User: How does a binder grip a site that mixes charged side chains, which are costly to strip of water, with aromatic and aliphatic surface? The target is a MafI family immunity protein from Proteus mirabilis.

Target sequence: MMNEFYNFGLTFSGRLTEEQIKFALSYLEFNEWGIALDTFCTYLCDEDVNINLHEYDTLLRFNQEMGMPLSRNVILYLRNLVSQ

Starting nanobody: EVQLVESGGGLVQPGGSLRLSCAASGFTFNSYTRIHWVRRAPGKGEELVARLRLDNGKTYYADSVKGRFTISADISKNTAYLQMNSLRVEDTAVYYCARFEKTGGPPFTSYIEIHWGQGTLVTVSS

Predicted structure:
């Protein structure tokens, strides 16, 4: 679960900067899973990073597993980052 | 009061054109504004049509509309537009405009403000 999210975050190399990925994932060291996910998704929204449907569904699954840390507005914005 | 109002929808034949407008009142578009057009066909989920960032002018279009639709905005008129050319029957939907403004961000809590329009119906039919 934590390792799965960590490894998922690393797949965004090239779409996010290494500093952004490292910063978001660093919250996992403090057991701040919700903050880590929210920070990561905030970077995706800030940079208008295109994601595929599988990545979006994976983020929604993490959101549920972590107790819904993402706001509805972040989820709506992420949905509009899904590209074909 | 903060409002977005879409207009310009209607009935048009395949191959025709329409221009949708999305006028804001109670707030102003600025360089941090992001505009999305989203559509919902009857009995279907929402589909992103286009995105526009006012800070850099960059756009994104769904593959289904690329080359046919153009998103734009006129800050002086506080209005966004969707020019729809070469319309097809599958473009039939209610079209919604959404305005996003993003504040905050790491290490601080981020905040995304959203305003939606009421939607305008576009029907493409012979």
């Amino acid at each position: 679960m934590m390792n799965e999210f960590y490894n998922f975050g690393l797949t965004f190399s090239g779409r996010l900067t290494e500093e952004q990925i490292k910063f978001a994932l660093s919250y996992l060291e403090f057991n701040e899973w919700g903050i880590a996910l929210d920070t990561f998704c905030t970077y995706l929204c800030d940079e208008d990073v295109n994601i595929n449907l599988h990545e979006y569904d994976t983020l929604l699954r993490f959101n549920q597993e972590m107790g819904m840390p993402l706001s509805r507005n972040v989820i709506l914005y992420l949905r509009n980052l899904v590209s074909q | 009061e903060v409002q977005l109002v879409e207009s310009g929808g209607g009935l048009v034949q395949p191959g025709g054109s329409l221009r949708l407008s999305c006028a804001a009142s109670g707030f102003t578009f600025n360089s941090y504004t992001r505009i999305h057009w989203v559509r919902r066909a009857p009995g279907k989920g929402e589909e992103l049509v286009a995105r526009l960032r006012l800070d850099n002018g960059k756009t994104y279009y769904a593959d289904s509309v690329k080359g046919r639709f153009t998103i734009s905005a006129d800050i002086s008129k506080n209005t966004a537009y969707l020019q729809m050319n070469s319309l097809r029957v599958e473009d039939t939907a209610v079209y919604y405009c959404a305005r996003f403004e993003k504040t905050g961000g790491p290490p601080f809590t981020s905040y995304i403000e959203i305003h939606w329009g009421q939607g305008t119906l576009v029907t493409v039919s012979s």

Expert: It generally has to give buried polar groups new partners while fitting the nonpolar ones closely. This mostly helical site presents the target's acidic D46 and D48 along with L76 and Y77. All structures and binding outcomes here are computed, not measured. Numbering is sequential along each chain, not an antibody scheme, and every mutation is in the binder.

User: Does R34M with I114N raise, lower or preserve binding?

Expert: It lowers predicted binding sharply. In CDR1, R34 hydrogen-bonds to the backbone of target C45 and D46, forms a salt bridge with D48, and both packs against and hydrogen-bonds to Y77. In CDR3, I114 rests on target N73 and L76. Methionine lacks the charge and asparagine is more polar, so either could explain why no reliable binding pose emerges.

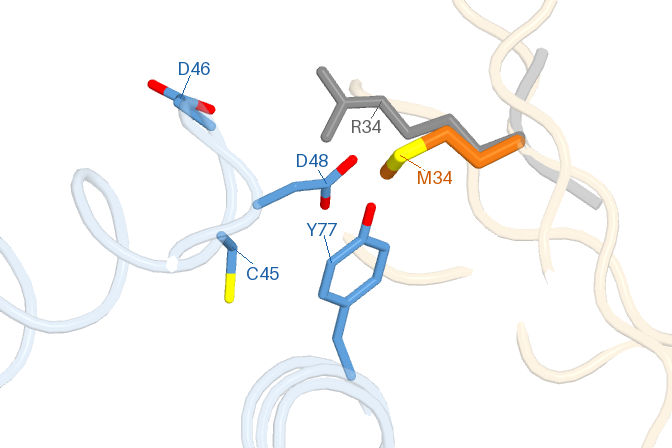
R34M overlaid on the earlier pose, with the old side chain gray, the new one orange, and target C45, D46, D48 and Y77 blue. Only one of the repeated predictions is pictured each time, with dashes for its possible hydrogen bonds; the text goes by what most predictions agree on, which may be fewer bonds.

User: Would R34I with P106Y make the binder better?

Expert: Probably not; it looks far worse. Isoleucine cannot supply arginine's polar contacts, and tyrosine adds bulk where CDR3's P106 fits against target T39, T42 and Y43. The candidate has no convincing placement, and the two effects cannot be separated.

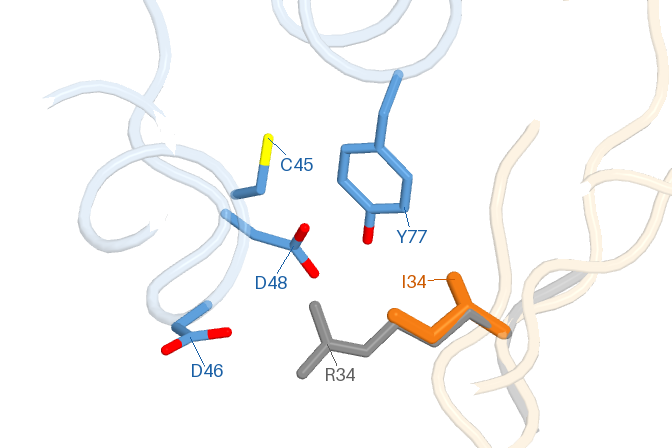
R34I overlaid on the earlier pose, with target C45, D46, D48 and Y77.

User: Is P107M likely to hurt the interaction?

Expert: Yes, it is predicted to hurt. P107 in CDR3 only grazes target F23 and Y27, so its contacts hardly explain why the pose becomes uncertain. Proline restricts the backbone and may help shape the loop.

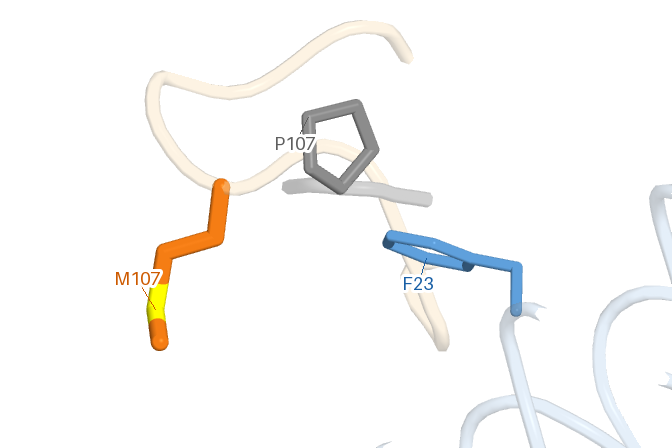
P107M overlaid on the earlier pose, with target F23.

User: What does S110D with I114R do to binding?

Expert: It greatly lowers predicted binding. In CDR3, S110 hydrogen-bonds to target T42, while I114 covers target N73 and L76. Both mutations introduce charges that may be costly to bury, though there is no dependable pose to show it.

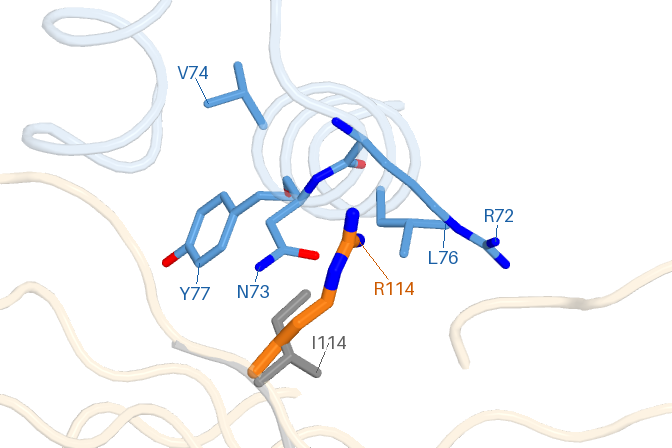
I114R overlaid on the earlier pose, with target R72, N73, V74, L76 and Y77.

User: Would R34E with S110P be an improvement?

Expert: Probably not; it looks much worse and docks uncertainly. Glutamate would put negative charge beside target D46 and D48, where arginine complements them. Proline removes the serine hydroxyl near target T42 and may also distort the loop.

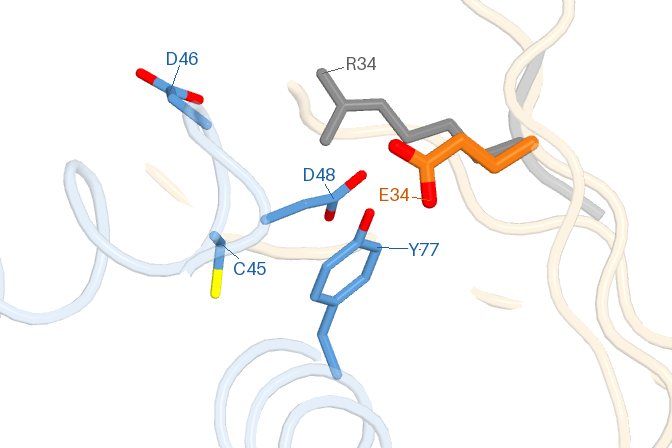
R34E overlaid on the earlier pose, with target C45, D46, D48 and Y77.

User: Is R53E with I114E likely to weaken the interaction?

Expert: Yes, a large loss is predicted, with no settled pose. R53 in CDR2 lies against target D48, which could repel a glutamate. The other glutamate replaces hydrophobic contact with target L76 and adds more negative charge facing an acidic site.

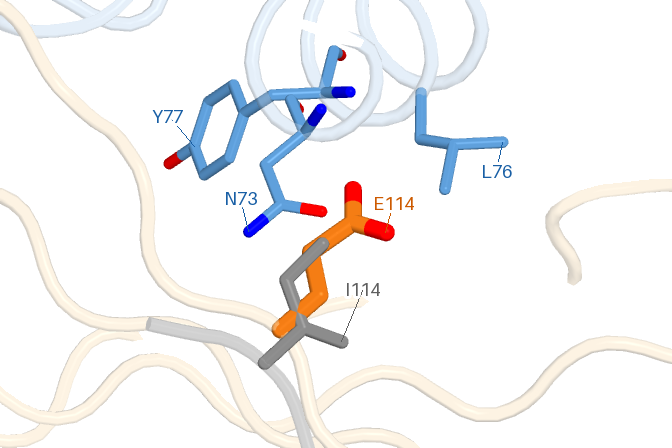
I114E overlaid on the earlier pose, with target N73, L76 and Y77.

User: Does R34W with S110T raise, lower or preserve binding?

Expert: It lowers modelled binding steeply, leaving the placement unclear. Tryptophan could in principle pack against target Y77, but cannot form arginine's salt bridge to D48. Threonine keeps a hydroxyl for target T42 and seems the milder change, although its effect is not isolated.

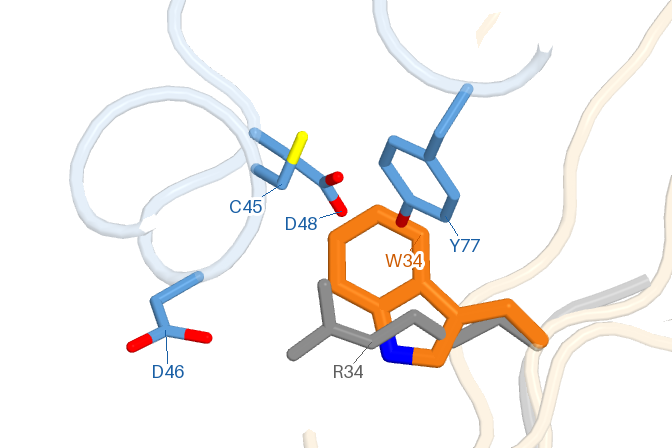
R34W overlaid on the earlier pose, with target C45, D46, D48 and Y77.

User: Would R51Y make the binder better?

Expert: Probably not; it looks far worse. R51 in CDR2 hydrogen-bonds to target N50 and the N80 backbone, and leans on L81. A rigid ring with one hydroxyl probably cannot span those partners, and no trustworthy pose results. The start remains the running best.

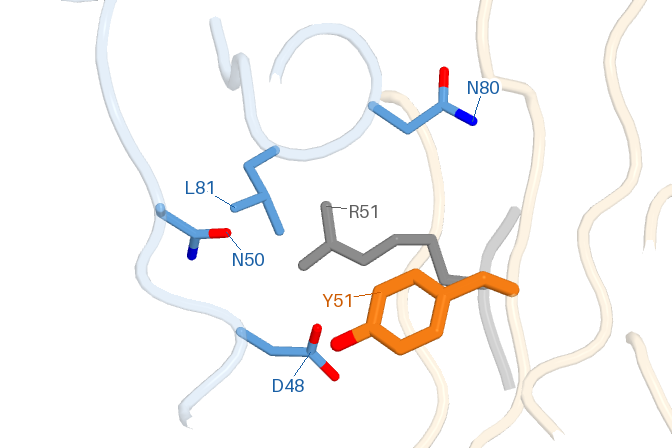
R51Y overlaid on the earlier pose, with target D48, N50, N80 and L81.

User: Is K102I with T109S likely to hurt?

Expert: No, it is predicted to help, and this candidate becomes the running best. In CDR3, K102 packs and forms a salt bridge with target D46, whereas I102 packs against target C45 and Y77. T109 has no consistent contact, and S109 brushes target D38. Hydrophobic packing may be worth more here than lysine's charge pair, but either mutation could contribute.

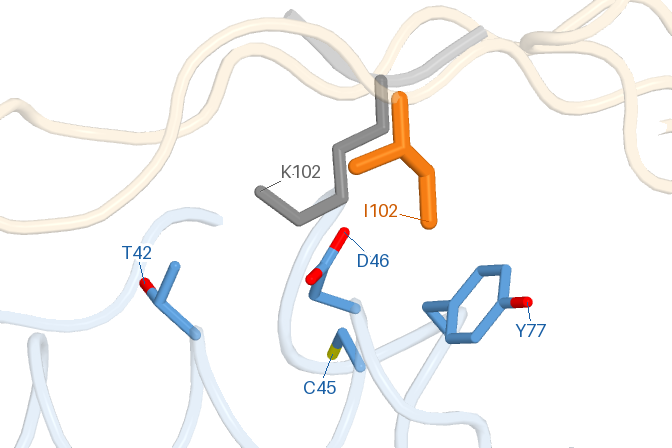
K102I with target T42, C45, D46 and Y77.

User: How does adding E113T and I114V affect binding?

Expert: It raises predicted binding, so both CDR3 mutations join the running best. Position 113 skims target N73 before and after. The smaller V114 keeps target L76 but gives up N73. Binder F100 and W116 now also reach L76, while binder R53 loses a salt bridge to target D48. Closer packing around that leucine may explain the pair's gain.

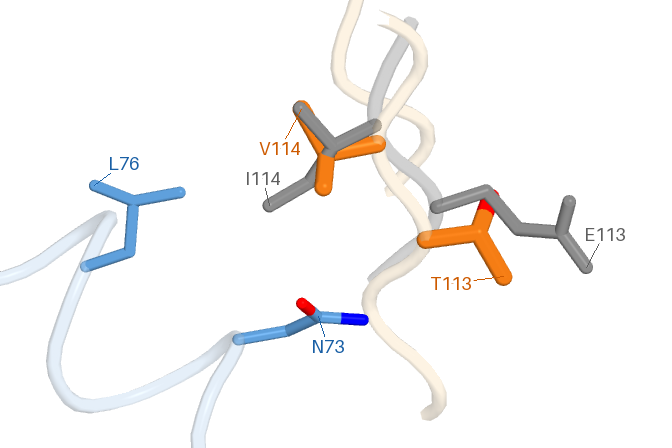
I114V and E113T with target N73 and L76.

User: Would F100G with P106L improve on that?

Expert: Probably not; it looks far worse and lacks a credible pose. Glycine deletes the CDR3 ring that covers target L76 and Y77. Leucine loosens the backbone and changes the shape where P106 meets target F23, T39, T42 and Y43. Either could be responsible.

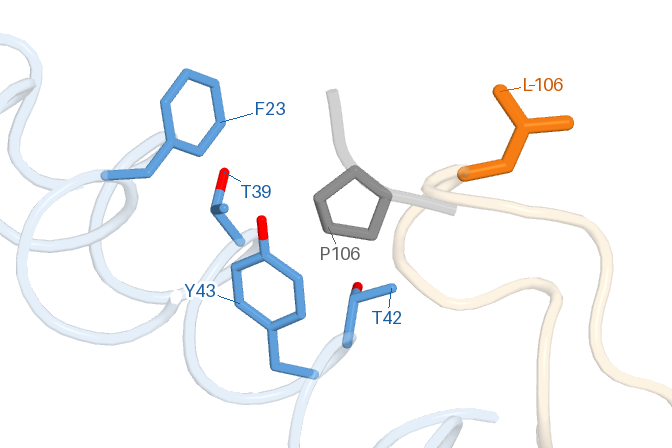
P106L overlaid on the earlier pose, with target F23, T39, T42 and Y43.

User: Is R51S likely to harm the interaction?

Expert: Yes, severe harm is predicted, and the pose is unresolved. Serine is probably too short to link target N50 and N80. Since bulky tyrosine also fares badly, this position seems to need arginine's reach and multiple hydrogen-bond donors, perhaps also its charge.

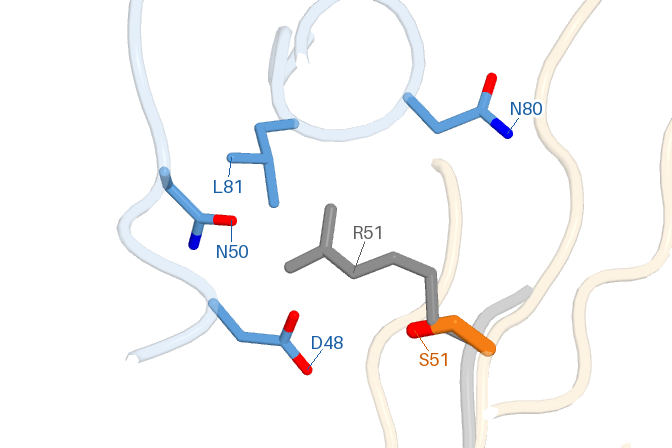
R51S overlaid on the earlier pose, with target D48, N50, N80 and L81.

User: Does R34F with R51K raise, lower or preserve binding?

Expert: It lowers expected binding greatly, with no reliable placement. Phenylalanine cannot form the salt bridges that R34 now makes with both target D46 and D48. Lysine keeps the charge near target N50 but lacks arginine's flat array of donors. Whether lysine alone is tolerated remains open.

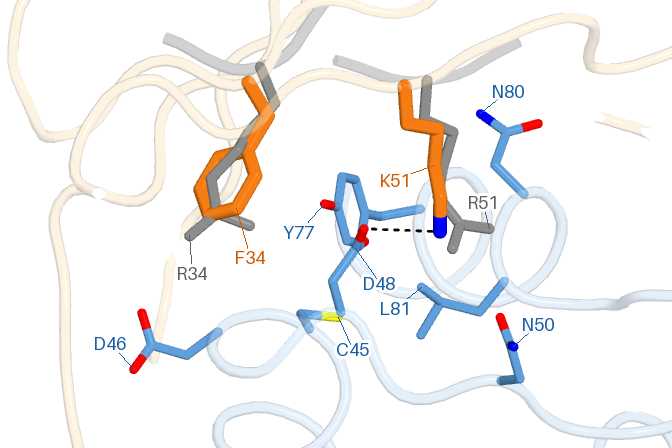
R34F and R51K with target C45, D46, D48, N50, Y77, N80 and L81.

User: Would R53H with I112F make a better binder?

Expert: Probably not; it looks much worse. H53 keeps the hydrogen bond to the target's D46 backbone and the packing against D48. In CDR3, F112 retains target C45, N73 and V74 and adds Y77, and binder K58, I102 and F108 gain contacts too. However, binder R34 loses its salt bridge to target D48 and its hydrogen bonds to Y77 and the C45 backbone. Disturbing that network plausibly outweighs the additions.

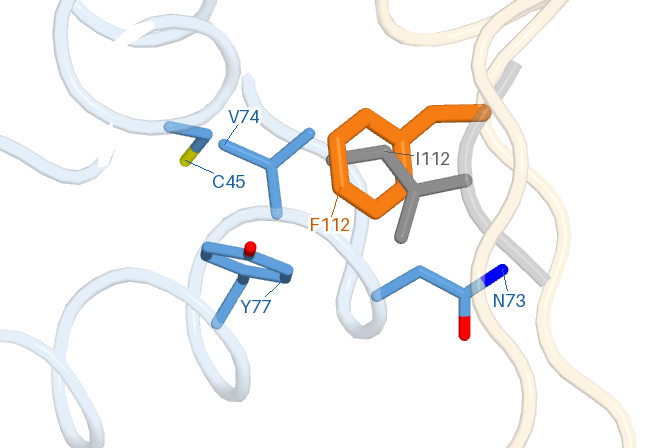
I112F with target C45, N73, V74 and Y77.

User: Is G105P likely to hurt the interaction?

Expert: No, it is expected to help, and it joins the running best. G105 in CDR3 grazes target T42, and P105 has no lasting contact. Its neighbours gain instead: P106 packs against target D46, and P107 against target D38 and T39. Binder R53, Y60 and I102 lose packing with target D48, S83 and C45, respectively. Proline probably stiffens the loop in a shape that suits the site.

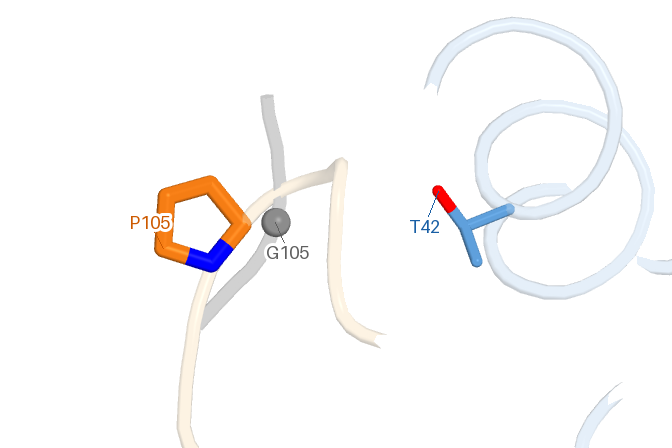
G105P with target T42.

User: What does F100I with T113D do to binding?

Expert: It lowers predicted binding sharply. F100 spans target L76 and Y77, but I100 reaches only Y77. D113, like threonine, just brushes target N73. The lost packing fits the result for the F100G candidate, although the added negative charge may also matter.

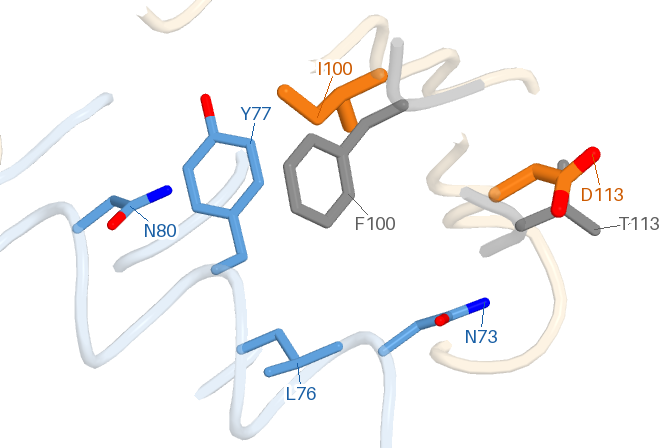
F100I and T113D with target N73, L76, Y77 and N80.

User: Would R34I with R53K improve the binder?

Expert: Probably not; it looks far worse, with no well-defined pose. Isoleucine cannot sustain R34's polar network. R53 now hydrogen-bonds to the target's D46 backbone and pairs with D48, which lysine might only partly reproduce. Every candidate replacing R34 fares badly, but each carries a second mutation.

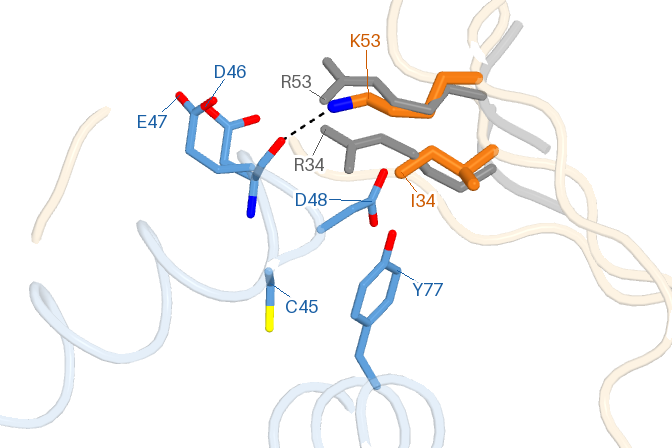
R34I and R53K with target C45, D46, E47, D48 and Y77.

User: Is I112L with V114N likely to weaken binding?

Expert: Yes, the predicted loss is large. I112 packs against target N73 and Y77 and hydrogen-bonds to N73 through its own backbone, while L112 scarcely reaches N73. V114 rests on target N73 and L76, while N114 holds no stable contact. Altered branching and added polarity may together unseat this stretch of CDR3.

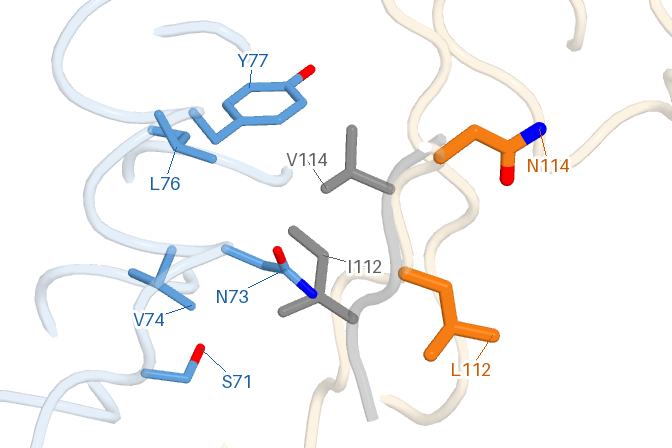
I112L and V114N with target S71, N73, V74, L76 and Y77.

User: Which design is best overall?

Expert: The one carrying K102I, G105P, T109S, E113T and I114V. It is predicted to be far better than the start, and its interface is modelled with confidence.

Final sequence: EVQLVESGGGLVQPGGSLRLSCAASGFTFNSYTRIHWVRRAPGKGEELVARLRLDNGKTYYADSVKGRFTISADISKNTAYLQMNSLRVEDTAVYYCARFEITGPPPFSSYITVHWGQGTLVTVSS

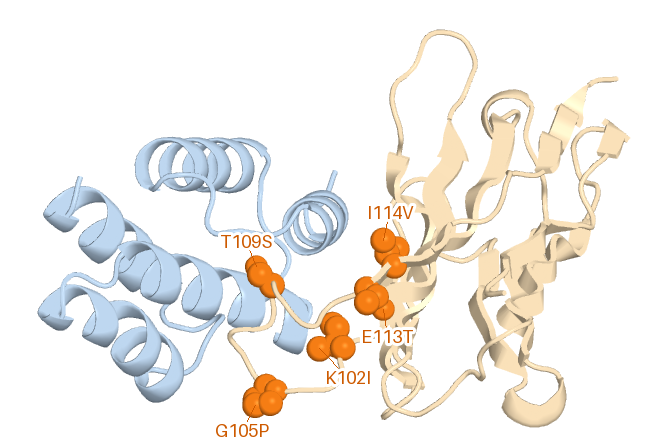
The final complex, with the target pale blue, the binder pale orange and side chains that differ from the start as orange spheres.

User: What does this target want from a binder?

Expert: The predictions favor arginines at binder positions 34, 51 and 53, offering charge and hydrogen bonds to target D46, D48, N50 and nearby backbone. Only R51 is tested by single mutations. Binder H36 and L48 meet target N80, and binder E46 pairs with target R79, but these are untested.

Against target N73, L76 and Y77, the predictions favor fitted hydrophobic side chains: aromatic F100 and beta-branched I102, I112 and V114. They also favor prolines at binder positions 105 to 107, apparently shaping the loop along target D38, T39, T42 and Y43, where binder F108 and S109 add hydrogen bonds.

They argue against replacing those arginines, placing acids opposite the target's acids, putting polar or charged residues at 114, and reshaping 100 or 112, though most of that evidence comes from paired mutations. Extra contacts appear to be a poor trade if they disturb the network around binder R34.